Notebook: antibody Fv variants against a phage tail assembly protein

The target was a phage tail assembly protein from an unclassified Amycolatopsis, possibly one domain of it: MAAVAEHPVLRTEYPFALPRGYVDEQGKLHRDGLLRLATAKDELVAQAEPLVRQNPAYLSVYLIMQTVTRLGALPGVDRFVVEHLFASDLAFLQDLYRRVNQQGHTEAEVACPECGHQFLVDVAGAAPS
The starting antibody Fv, heavy chain then light chain, each numbered sequentially from its own first residue: VH: QVQLLESGAELARPGASVKLSCKASGYTFTRSDMQWVRQRPGQGLEWIGAIDPESGDTRYSQKFKGKATLTADTSSSTASMQLSSLASEDSAVYYCARVRQFKMYWGQGTSVTVSS VL: DIQMTQSPSSLSASLGGKVTITCKANQDIFNKLAWYQHKPGKGPRLLIYYASRLESGISSRFSGSGSGRDYSFSISNLEPEDAATYYCLQLQLLSGTFGGGTKLEIK

A model of the two together, with the target as the first chain:
Amino acid sequence: MAAVAEHPVLRTEYPFALPRGYVDEQGKLHRDGLLRLATAKDELVAQAEPLVRQNPAYLSVYLIMQTVTRLGALPGVDRFVVEHLFASDLAFLQDLYRRVNQQGHTEAEVACPECGHQFLVDVAGAAPS
Amino acid sequence: QVQLLESGAELARPGASVKLSCKASGYTFTRSDMQWVRQRPGQGLEWIGAIDPESGDTRYSQKFKGKATLTADTSSSTASMQLSSLASEDSAVYYCARVRQFKMYWGQGTSVTVSS
Amino acid sequence: DIQMTQSPSSLSASLGGKVTITCKANQDIFNKLAWYQHKPGKGPRLLIYYASRLESGISSRFSGSGSGRDYSFSISNLEPEDAATYYCLQLQLLSGTFGGGTKLEIK
């Protein structure tokens, strides 16, 4: 029925949960967040930054700080927050950024190891709303 | 609590240089950018530049390239700005400000007066 | 380079009234905008950050709103102490840009 047409719902923000979380200066842990869709302008502006031109590794730092709109109760996600994520959390956000902006969803197809049936799982880690 | 203690007022002649300092306390100095802003008499606020205290990386407004030089000393938690080739137009109050998570917390300001 | 156009440049209002100040950016800044109160002889005071979030210890008479390129700041129930110059500041990337400021006088 509607399965052939797929979900035409366009999302501009995607919830996620970090594998480990960011620990702020007060020792509070922040895991749950929102990532927005990037625009071509986000990519162009980040590429033009002098620090990115000097050190291309900073490109993903800037793209993540531009597109993560919430992380826990933090006042905002600045360059310093992204630089001080655990490496696994940074890698998680980089993968999420790529999936959201290239595929438009956070699902991965997997197979049941016992029966071989395929089904979808949400790799963003966010609790169902 | 975050505190930024700026150095005392400066009186300088045209062409001279001054070095302003900003001693930070109440937070981890290397986990925030330090920014500098000035206000000339009767004028609005002007952003000068910023420094990452850990790496020493700096950014400057185009207007202040060549005029301002930012440094930071992590052992003393002190950020500094040197202003060179001073002119009467550089007479202003200069502020340091800690910026974290899109919030800016300011020092009390340092008055610089350039006169013959 | 992000530019901020703040309006109006000056404003006169009566005690107990309400004023609204606007800032428009030349590109989307994604709510990374703050509002400051500045009085002579003092450092600027943060009122609103992330476009609409009230700073701790600031009266709820101050409010901010907006998104994208267009942002507004309001003061309700004006008091004599509100006479000051108000600035918006964008912090989208590593460089900041102030609006031109709005001088508020209380009659």
Structures and outcomes alike were computed, not measured, so every statement about binding here is a prediction drawn from modelled complexes.

The first round began from the starting design, which served as the reference, and carried three light-chain mutations: Q27D and F30Y in CDR-L1, and Y50H in CDR-L2. What this set did to predicted binding was strengthen it, and the variant became the new reference. Light-chain Gln27 had only grazed target Lys41, whereas Asp27 formed a salt bridge with it. Tyr30 kept the packing of Phe30 against target Arg36. Tyr50 had used its side chain to hydrogen-bond the backbone of target Thr69; His50 gave that up for light touches on Thr69 and Pro75. Light-chain Arg53 also lost a hydrogen bond to the backbone of Pro75. The acidic side chain at 27 probably suited the basic Lys41, but the three mutations were not separated, so none could be credited alone.

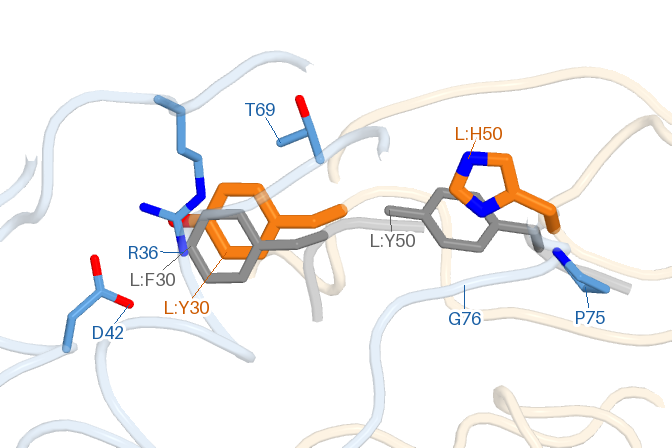
Close-up of light-chain F30Y and Y50H with target Arg36, Asp42, Thr69, Pro75 and Gly76; old side chains are gray, new ones orange and target residues blue. Only one of the repeated predictions is pictured each time, with dashes for its possible hydrogen bonds; a bond that most other predictions lack is treated as absent in the text.

The next round put two heavy-chain mutations on that reference: S55L in CDR-H2 and Q101H in CDR-H3. Given S55L and Q101H, the variant was expected to surpass the reference in binding the target, and it took over as the reference. Ser55 had made no steady contact; Leu55 lightly touched target Leu51, Tyr58 and Glu83. Gln101 had packed on Pro75, Gly76 and Val81. His101 kept the first two, lost Val81, and added a side-chain hydrogen bond to the backbone of Gly76, while the backbone of residue 101 still hydrogen-bonded to Asp78. Elsewhere, heavy-chain Asp57 gained a salt bridge with target Arg79, and light-chain Leu94 packed on Tyr62. A nonpolar side chain at 55 plausibly fitted the surface near Leu51, though the pair was not tested apart.

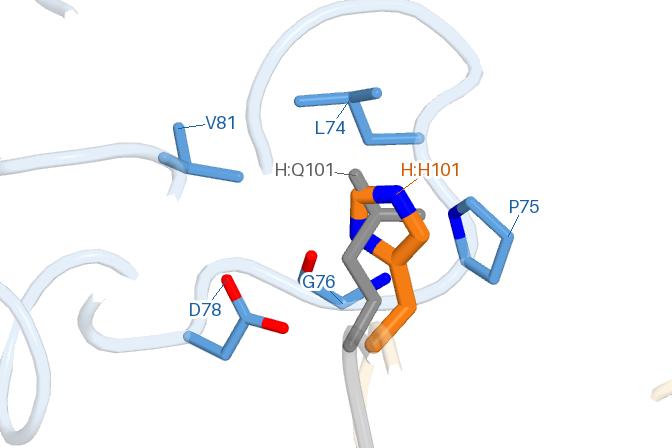
Close-up of heavy-chain Q101H with target Leu74, Pro75, Gly76, Asp78 and Val81.

The third round combined heavy-chain R100G and H101E, neighbors in CDR-H3, with light-chain H50Y, which restored the original tyrosine. Together they seemed to diminish predicted affinity, and by a large margin, so the reference stood. In the reference, Arg100 hydrogen-bonded to target Tyr22 and paired its charge with Asp78, while His101 sat against Pro75 and Gly76. In the variant, none of the three new residues could be placed reliably by the model, so there were no trustworthy new contacts to compare. One possible reason for the drop was that Glu101 brought negative charge towards Asp78 just as the positive charge of Arg100 disappeared.

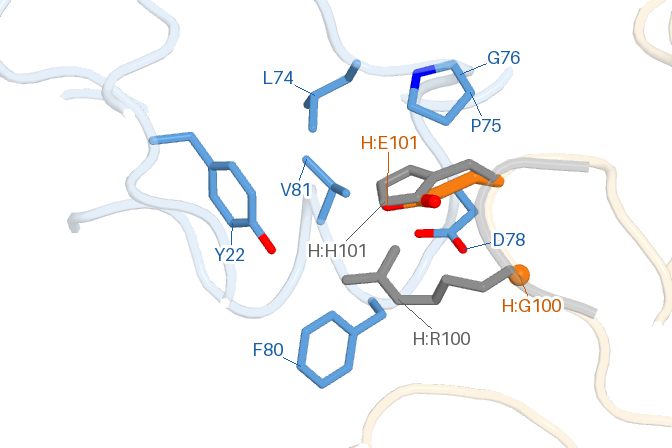
Close-up of heavy-chain H101E and R100G with target Tyr22, Leu74, Pro75, Gly76, Asp78, Phe80 and Val81.

The fourth round tried heavy-chain V99D and H101M in CDR-H3 with light-chain L94P in CDR-L3. This variant was predicted to bind the target better, and it became the reference. Residue 99 had no steady target contact before or after. Met101 packed on Leu74, Pro75, Gly76 and Val81; it lost the side-chain hydrogen bond of His101 to Gly76, but the backbone bond to Asp78 remained. Pro94 gave up the packing of Leu94 on Tyr62 and Met65 and only brushed Val45 and Glu49, while neighboring light-chain Leu93 moved from Val45 onto Tyr62 and Met65. Heavy-chain Arg31 lost a hydrogen bond to Tyr22, and Asp57 came near the like-charged Glu49. The wider nonpolar contact of methionine may have helped, but the gain belonged to the set.

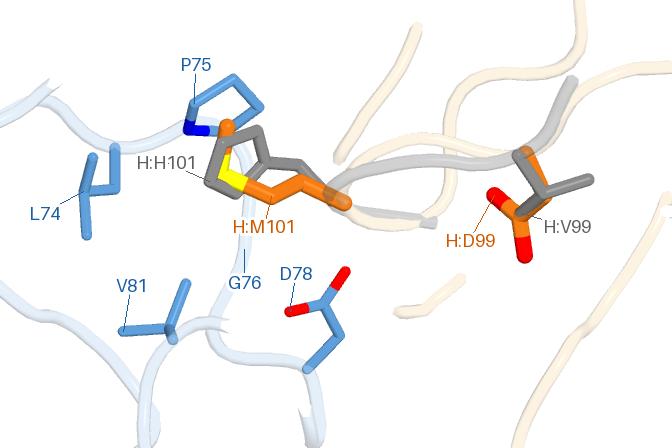
Close-up of heavy-chain H101M and V99D with target Leu74, Pro75, Gly76, Asp78 and Val81.

The fifth round again placed glycine and glutamate side by side in CDR-H3, as heavy-chain R100G and M101E, and added light-chain P94L. The outcome was a large predicted loss of binding, and the reference was kept. Arg100 had by then been forming a salt bridge with target Glu25, and Met101 had covered the patch from Leu74 to Gly76 together with Val81. The model again gave no dependable placement for the replacements. A charged glutamate was probably a poor substitute for methionine on that largely nonpolar patch, although R100G was present both times and its share could not be separated.

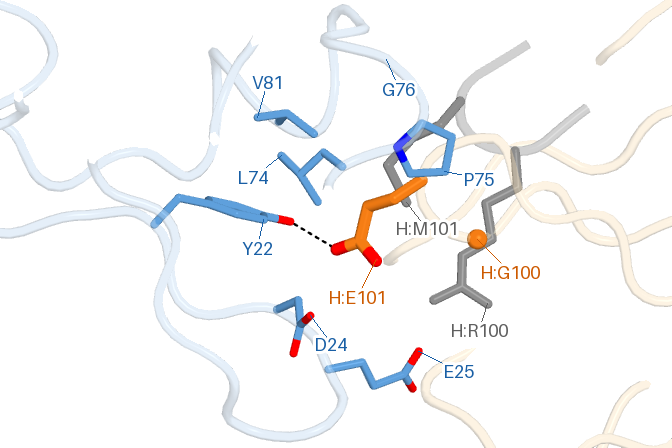
Close-up of heavy-chain M101E and R100G with target Tyr22, Asp24, Glu25, Leu74, Pro75, Gly76 and Val81.

The sixth round changed three heavy-chain loops at once: S32G in CDR-H1, D52P in CDR-H2 and F102K in CDR-H3. What the trio did to predicted binding was weaken it severely, and the reference did not change. Ser32 had only touched Phe80, and Gly32 held nothing steadily. Asp52 had formed a salt bridge with Arg79 and packed on Arg79 and Phe80; Pro52 kept only packing on Arg79. Phe102 had packed on Gly76, Val77 and Asp78, and Lys102 made no steady contact. Arg31 did gain a salt bridge with Glu25 and packing on Phe80. The likeliest cause was the combined loss of the acidic partner for Arg79 and the aromatic packing of Phe102.

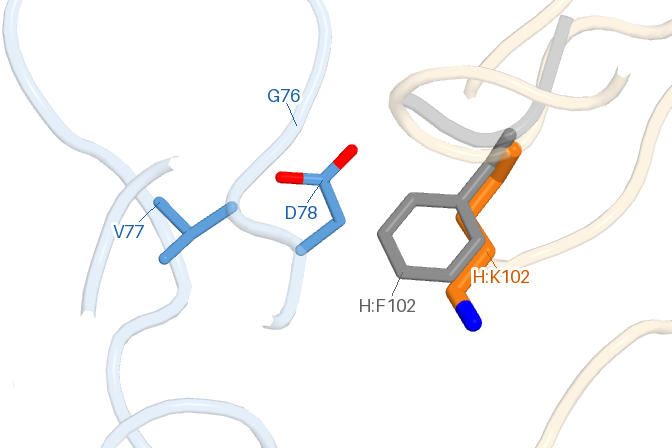
Close-up of heavy-chain F102K with target Gly76, Val77 and Asp78.

The seventh round joined heavy-chain M101H to two light-chain mutations, Y49F in the framework and S52D in CDR-L2. Given these, the variant was expected to equal the reference in binding the target, and the reference remained in place. His101 gave up Leu74 and Val81 but regained its side-chain hydrogen bond to the backbone of Gly76, with the backbone bond to Asp78 intact. Phe49 packed on Pro75 just as Tyr49 had, and residue 52 reached nothing steadily in either form. The polar bond of histidine may have offset the lost nonpolar contact of methionine.

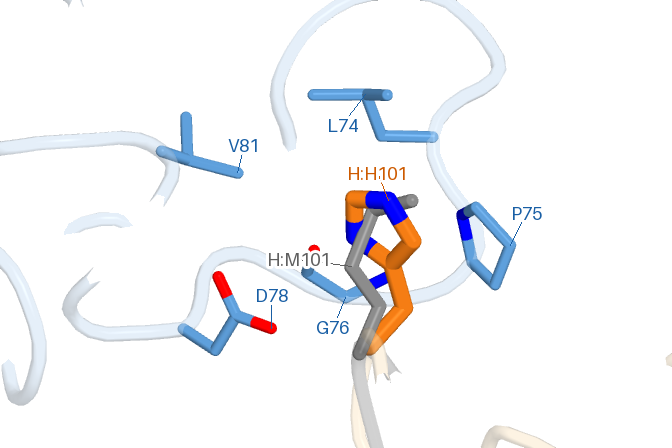
Close-up of heavy-chain M101H with target Leu74, Pro75, Gly76, Asp78 and Val81.

The eighth round carried heavy-chain R59W in CDR-H2, heavy-chain K103L in CDR-H3 and light-chain Q92K in CDR-L3. The combination seemed to diminish predicted affinity greatly, so the reference was retained. Arg59 had sat near the like-charged Arg79; Trp59 packed on Pro50 instead. Leu103 stayed on Pro75, as Lys103 had, and Lys92 exchanged light touches on Arg36, Asp42 and Gln66 for packing on Val45. Asp57 lost its salt bridge with Arg79, and Asp52 lost its packing there. Weaker charge pairing at Arg79 may have contributed, but these contacts did not fully account for so large a drop.

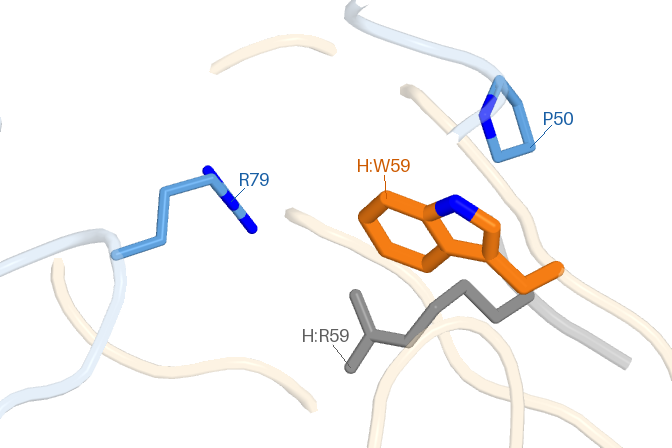
Close-up of heavy-chain R59W with target Pro50 and Arg79, the old binder laid onto the new pose.

The ninth round held only heavy-chain M101H and light-chain Y49F, the earlier pairing without S52D. This variant was predicted to bind the target about as well as the reference, which stayed. The contacts repeated: His101 on Pro75 and Gly76 with its hydrogen bonds to Gly76 and Asp78, and Phe49 on Pro75. Since tyrosine and phenylalanine made the same contact, the ring probably mattered more at 49 than the hydroxyl.

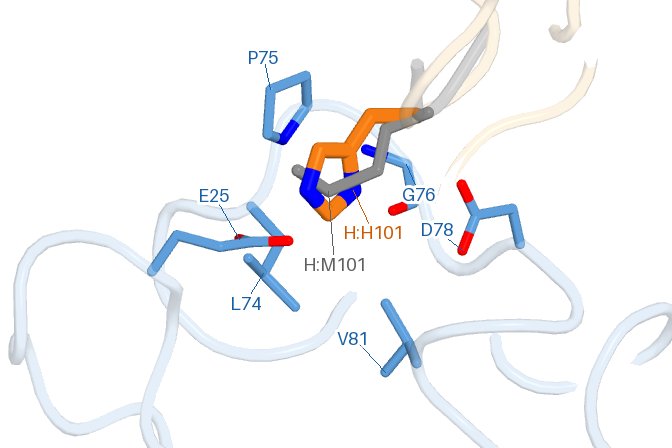
Close-up of heavy-chain M101H with target Glu25, Leu74, Pro75, Gly76, Asp78 and Val81.

The tenth round coupled heavy-chain M101H with two CDR-L3 mutations in the light chain, Q92T and G96S. The outcome was no real change in predicted binding, and the reference carried on. His101 made its familiar contacts. Thr92 lost the light touches of Gln92, and residue 96 had no steady contact in either form. Asp57 lost its salt bridge with Arg79 here too, yet without a predicted penalty, perhaps because Asp33 and Asp52 still supplied negative charge.

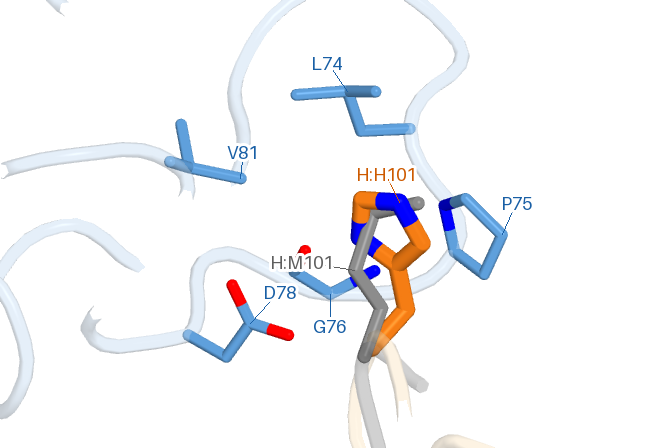
Close-up of heavy-chain M101H with target Leu74, Pro75, Gly76, Asp78 and Val81.

The eleventh round paired heavy-chain M101K with light-chain K32W in CDR-L1. What the two did to predicted binding was weaken it by a wide margin, and the reference held. Lys101 packed on Gly76 and Asp78 but lost Leu74, Pro75, Val81 and the backbone hydrogen bond to Asp78. Trp32 packed on Thr69 and Gly76, where Lys32 had lightly touched Met65 and Gln66, and His50 gained a hydrogen bond to the backbone of Thr69. Arg31 and Asp33 lost their packing on His84 and Phe80. Lysine was probably too polar for the nonpolar patch around 101, though the part played by Trp32 stayed open.

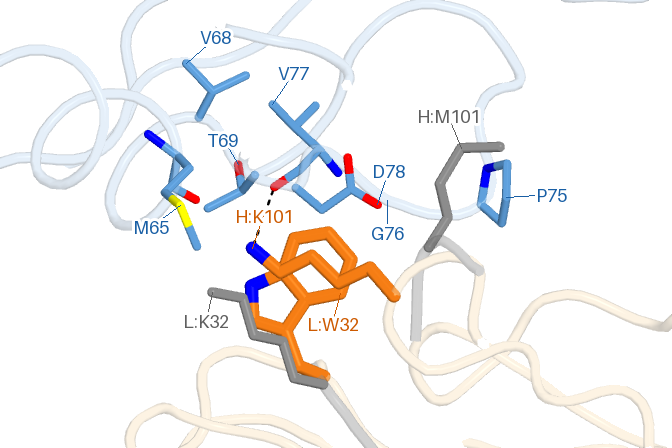
Close-up of heavy-chain M101K and light-chain K32W with target Met65, Val68, Thr69, Pro75, Gly76, Val77 and Asp78.

The twelfth round set heavy-chain R100V beside light-chain Q92D. Given the pair, the variant was expected to equal the reference in binding the target, so nothing was carried forward. Val100 lost the salt bridge of Arg100 with Glu25 and only skimmed Asp78, while Asp92 had no steady contact. Arg31, however, formed a salt bridge with Glu25 and packed on Phe80, as its earlier contact with His84 disappeared. One positive charge may have stood in for the other beside Glu25.

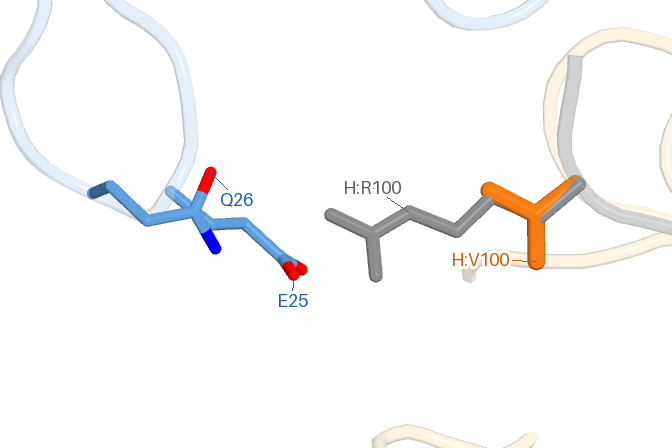
Close-up of heavy-chain R100V with target Glu25 and Gln26.

The thirteenth round made two conservative mutations, heavy-chain D33N in CDR-H1 and light-chain D27E in CDR-L1. They seemed to leave predicted affinity intact, and the reference was unchanged. Asn33 kept the packing on Phe80 but lost the salt bridge of Asp33 with Arg79. Glu27 preserved the salt bridge with Lys41 and packed on it as well. The loss at 33 was perhaps tolerated because Asp52 and Asp57 still paired with Arg79.

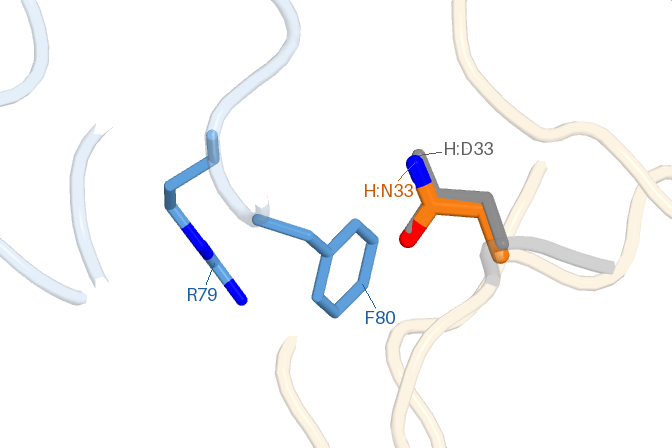
Close-up of heavy-chain D33N with target Arg79 and Phe80.

The fourteenth round brought together heavy-chain R100V and M101H with light-chain G96S. The variant was predicted to bind the target about as well as the reference, which was kept. Val100 made no steady contact, but Arg31 again formed a salt bridge with Glu25. His101 packed on Pro75, Gly76 and Asp78, and both its backbone and its side chain hydrogen-bonded to Asp78. Ser96 remained out of contact. The charge supplied by Arg31 was again a plausible compensation for the missing Arg100.

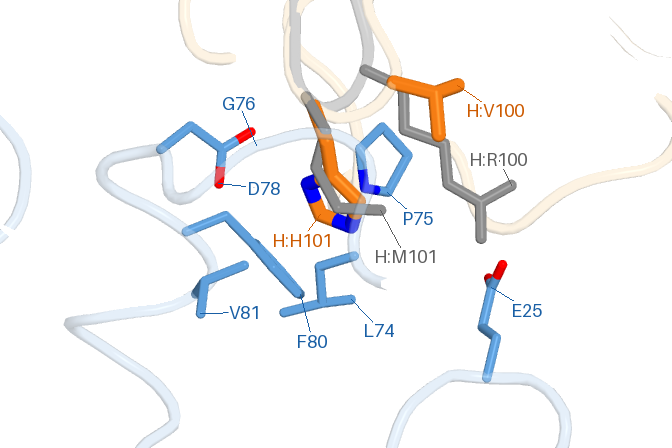
Close-up of heavy-chain M101H and R100V with target Glu25, Leu74, Pro75, Gly76, Asp78, Phe80 and Val81.

The fifteenth round applied heavy-chain S32I, D52Y and R59W. The outcome was a predicted loss of binding, plain but not among the largest, and the reference stood. Ile32 packed on Phe80, which Ser32 had only touched. Tyr52 packed on Leu51 and Arg79 but ended the salt bridge of Asp52 with Arg79. Trp59 merely brushed Glu49 and Pro50. Arg31 lost His84, and Asp33 lost its packing on Phe80. The added nonpolar and aromatic contact probably did not repay the lost charge pairing at Arg79.

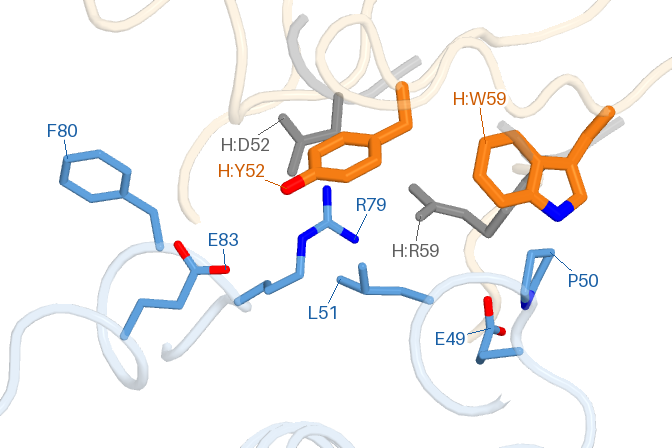
Close-up of heavy-chain D52Y and R59W with target Glu49, Pro50, Leu51, Arg79, Phe80 and Glu83.

The best design overall was therefore the one from the fourth round, predicted to bind far better than the starting design. It carried heavy-chain S55L, V99D and Q101M, and light-chain Q27D, F30Y, Y50H and L94P: VH: QVQLLESGAELARPGASVKLSCKASGYTFTRSDMQWVRQRPGQGLEWIGAIDPELGDTRYSQKFKGKATLTADTSSSTASMQLSSLASEDSAVYYCARDRMFKMYWGQGTSVTVSS VL: DIQMTQSPSSLSASLGGKVTITCKANDDIYNKLAWYQHKPGKGPRLLIYHASRLESGISSRFSGSGSGRDYSFSISNLEPEDAATYYCLQLQLPSGTFGGGTKLEIK

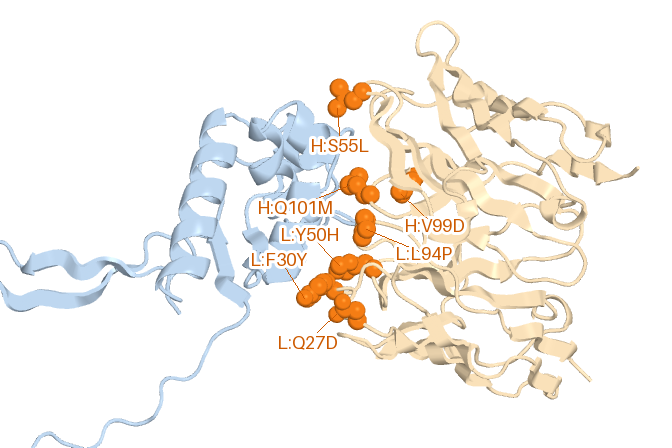
The whole final complex, with the target pale blue, the binder pale orange and the side chains that differ from the start shown as orange spheres.

For this target, the predictions favored acidic side chains facing its basic residues. Heavy-chain Asp52, with Asp33 and Asp57 nearby, served Arg79; both sets that replaced Asp52 lost ground, whereas D33N was tolerated alongside D27E. Light-chain position 27 favored an acid for Lys41, and aspartate and glutamate looked equivalent. Near Glu25 a positive charge seemed useful, from heavy-chain Arg100 or, in its absence, Arg31.

The patch formed by Leu74, Pro75, Gly76 and Val81 favored methionine or histidine at heavy-chain 101, with the backbone there bonded to Asp78. Glutamate and lysine were best avoided at 101, although each was tested only with other mutations. An aromatic residue was the safer choice at heavy-chain 102, beside Val77, and at light-chain 49, on Pro75. Leucine at heavy-chain 55 suited the surface near Leu51. Tryptophan at heavy-chain 59 appeared only in sets that lost ground, so it merited caution rather than a verdict. Light-chain 92 and 96 tolerated several small or polar changes, which suggested that they carried little of the predicted interface.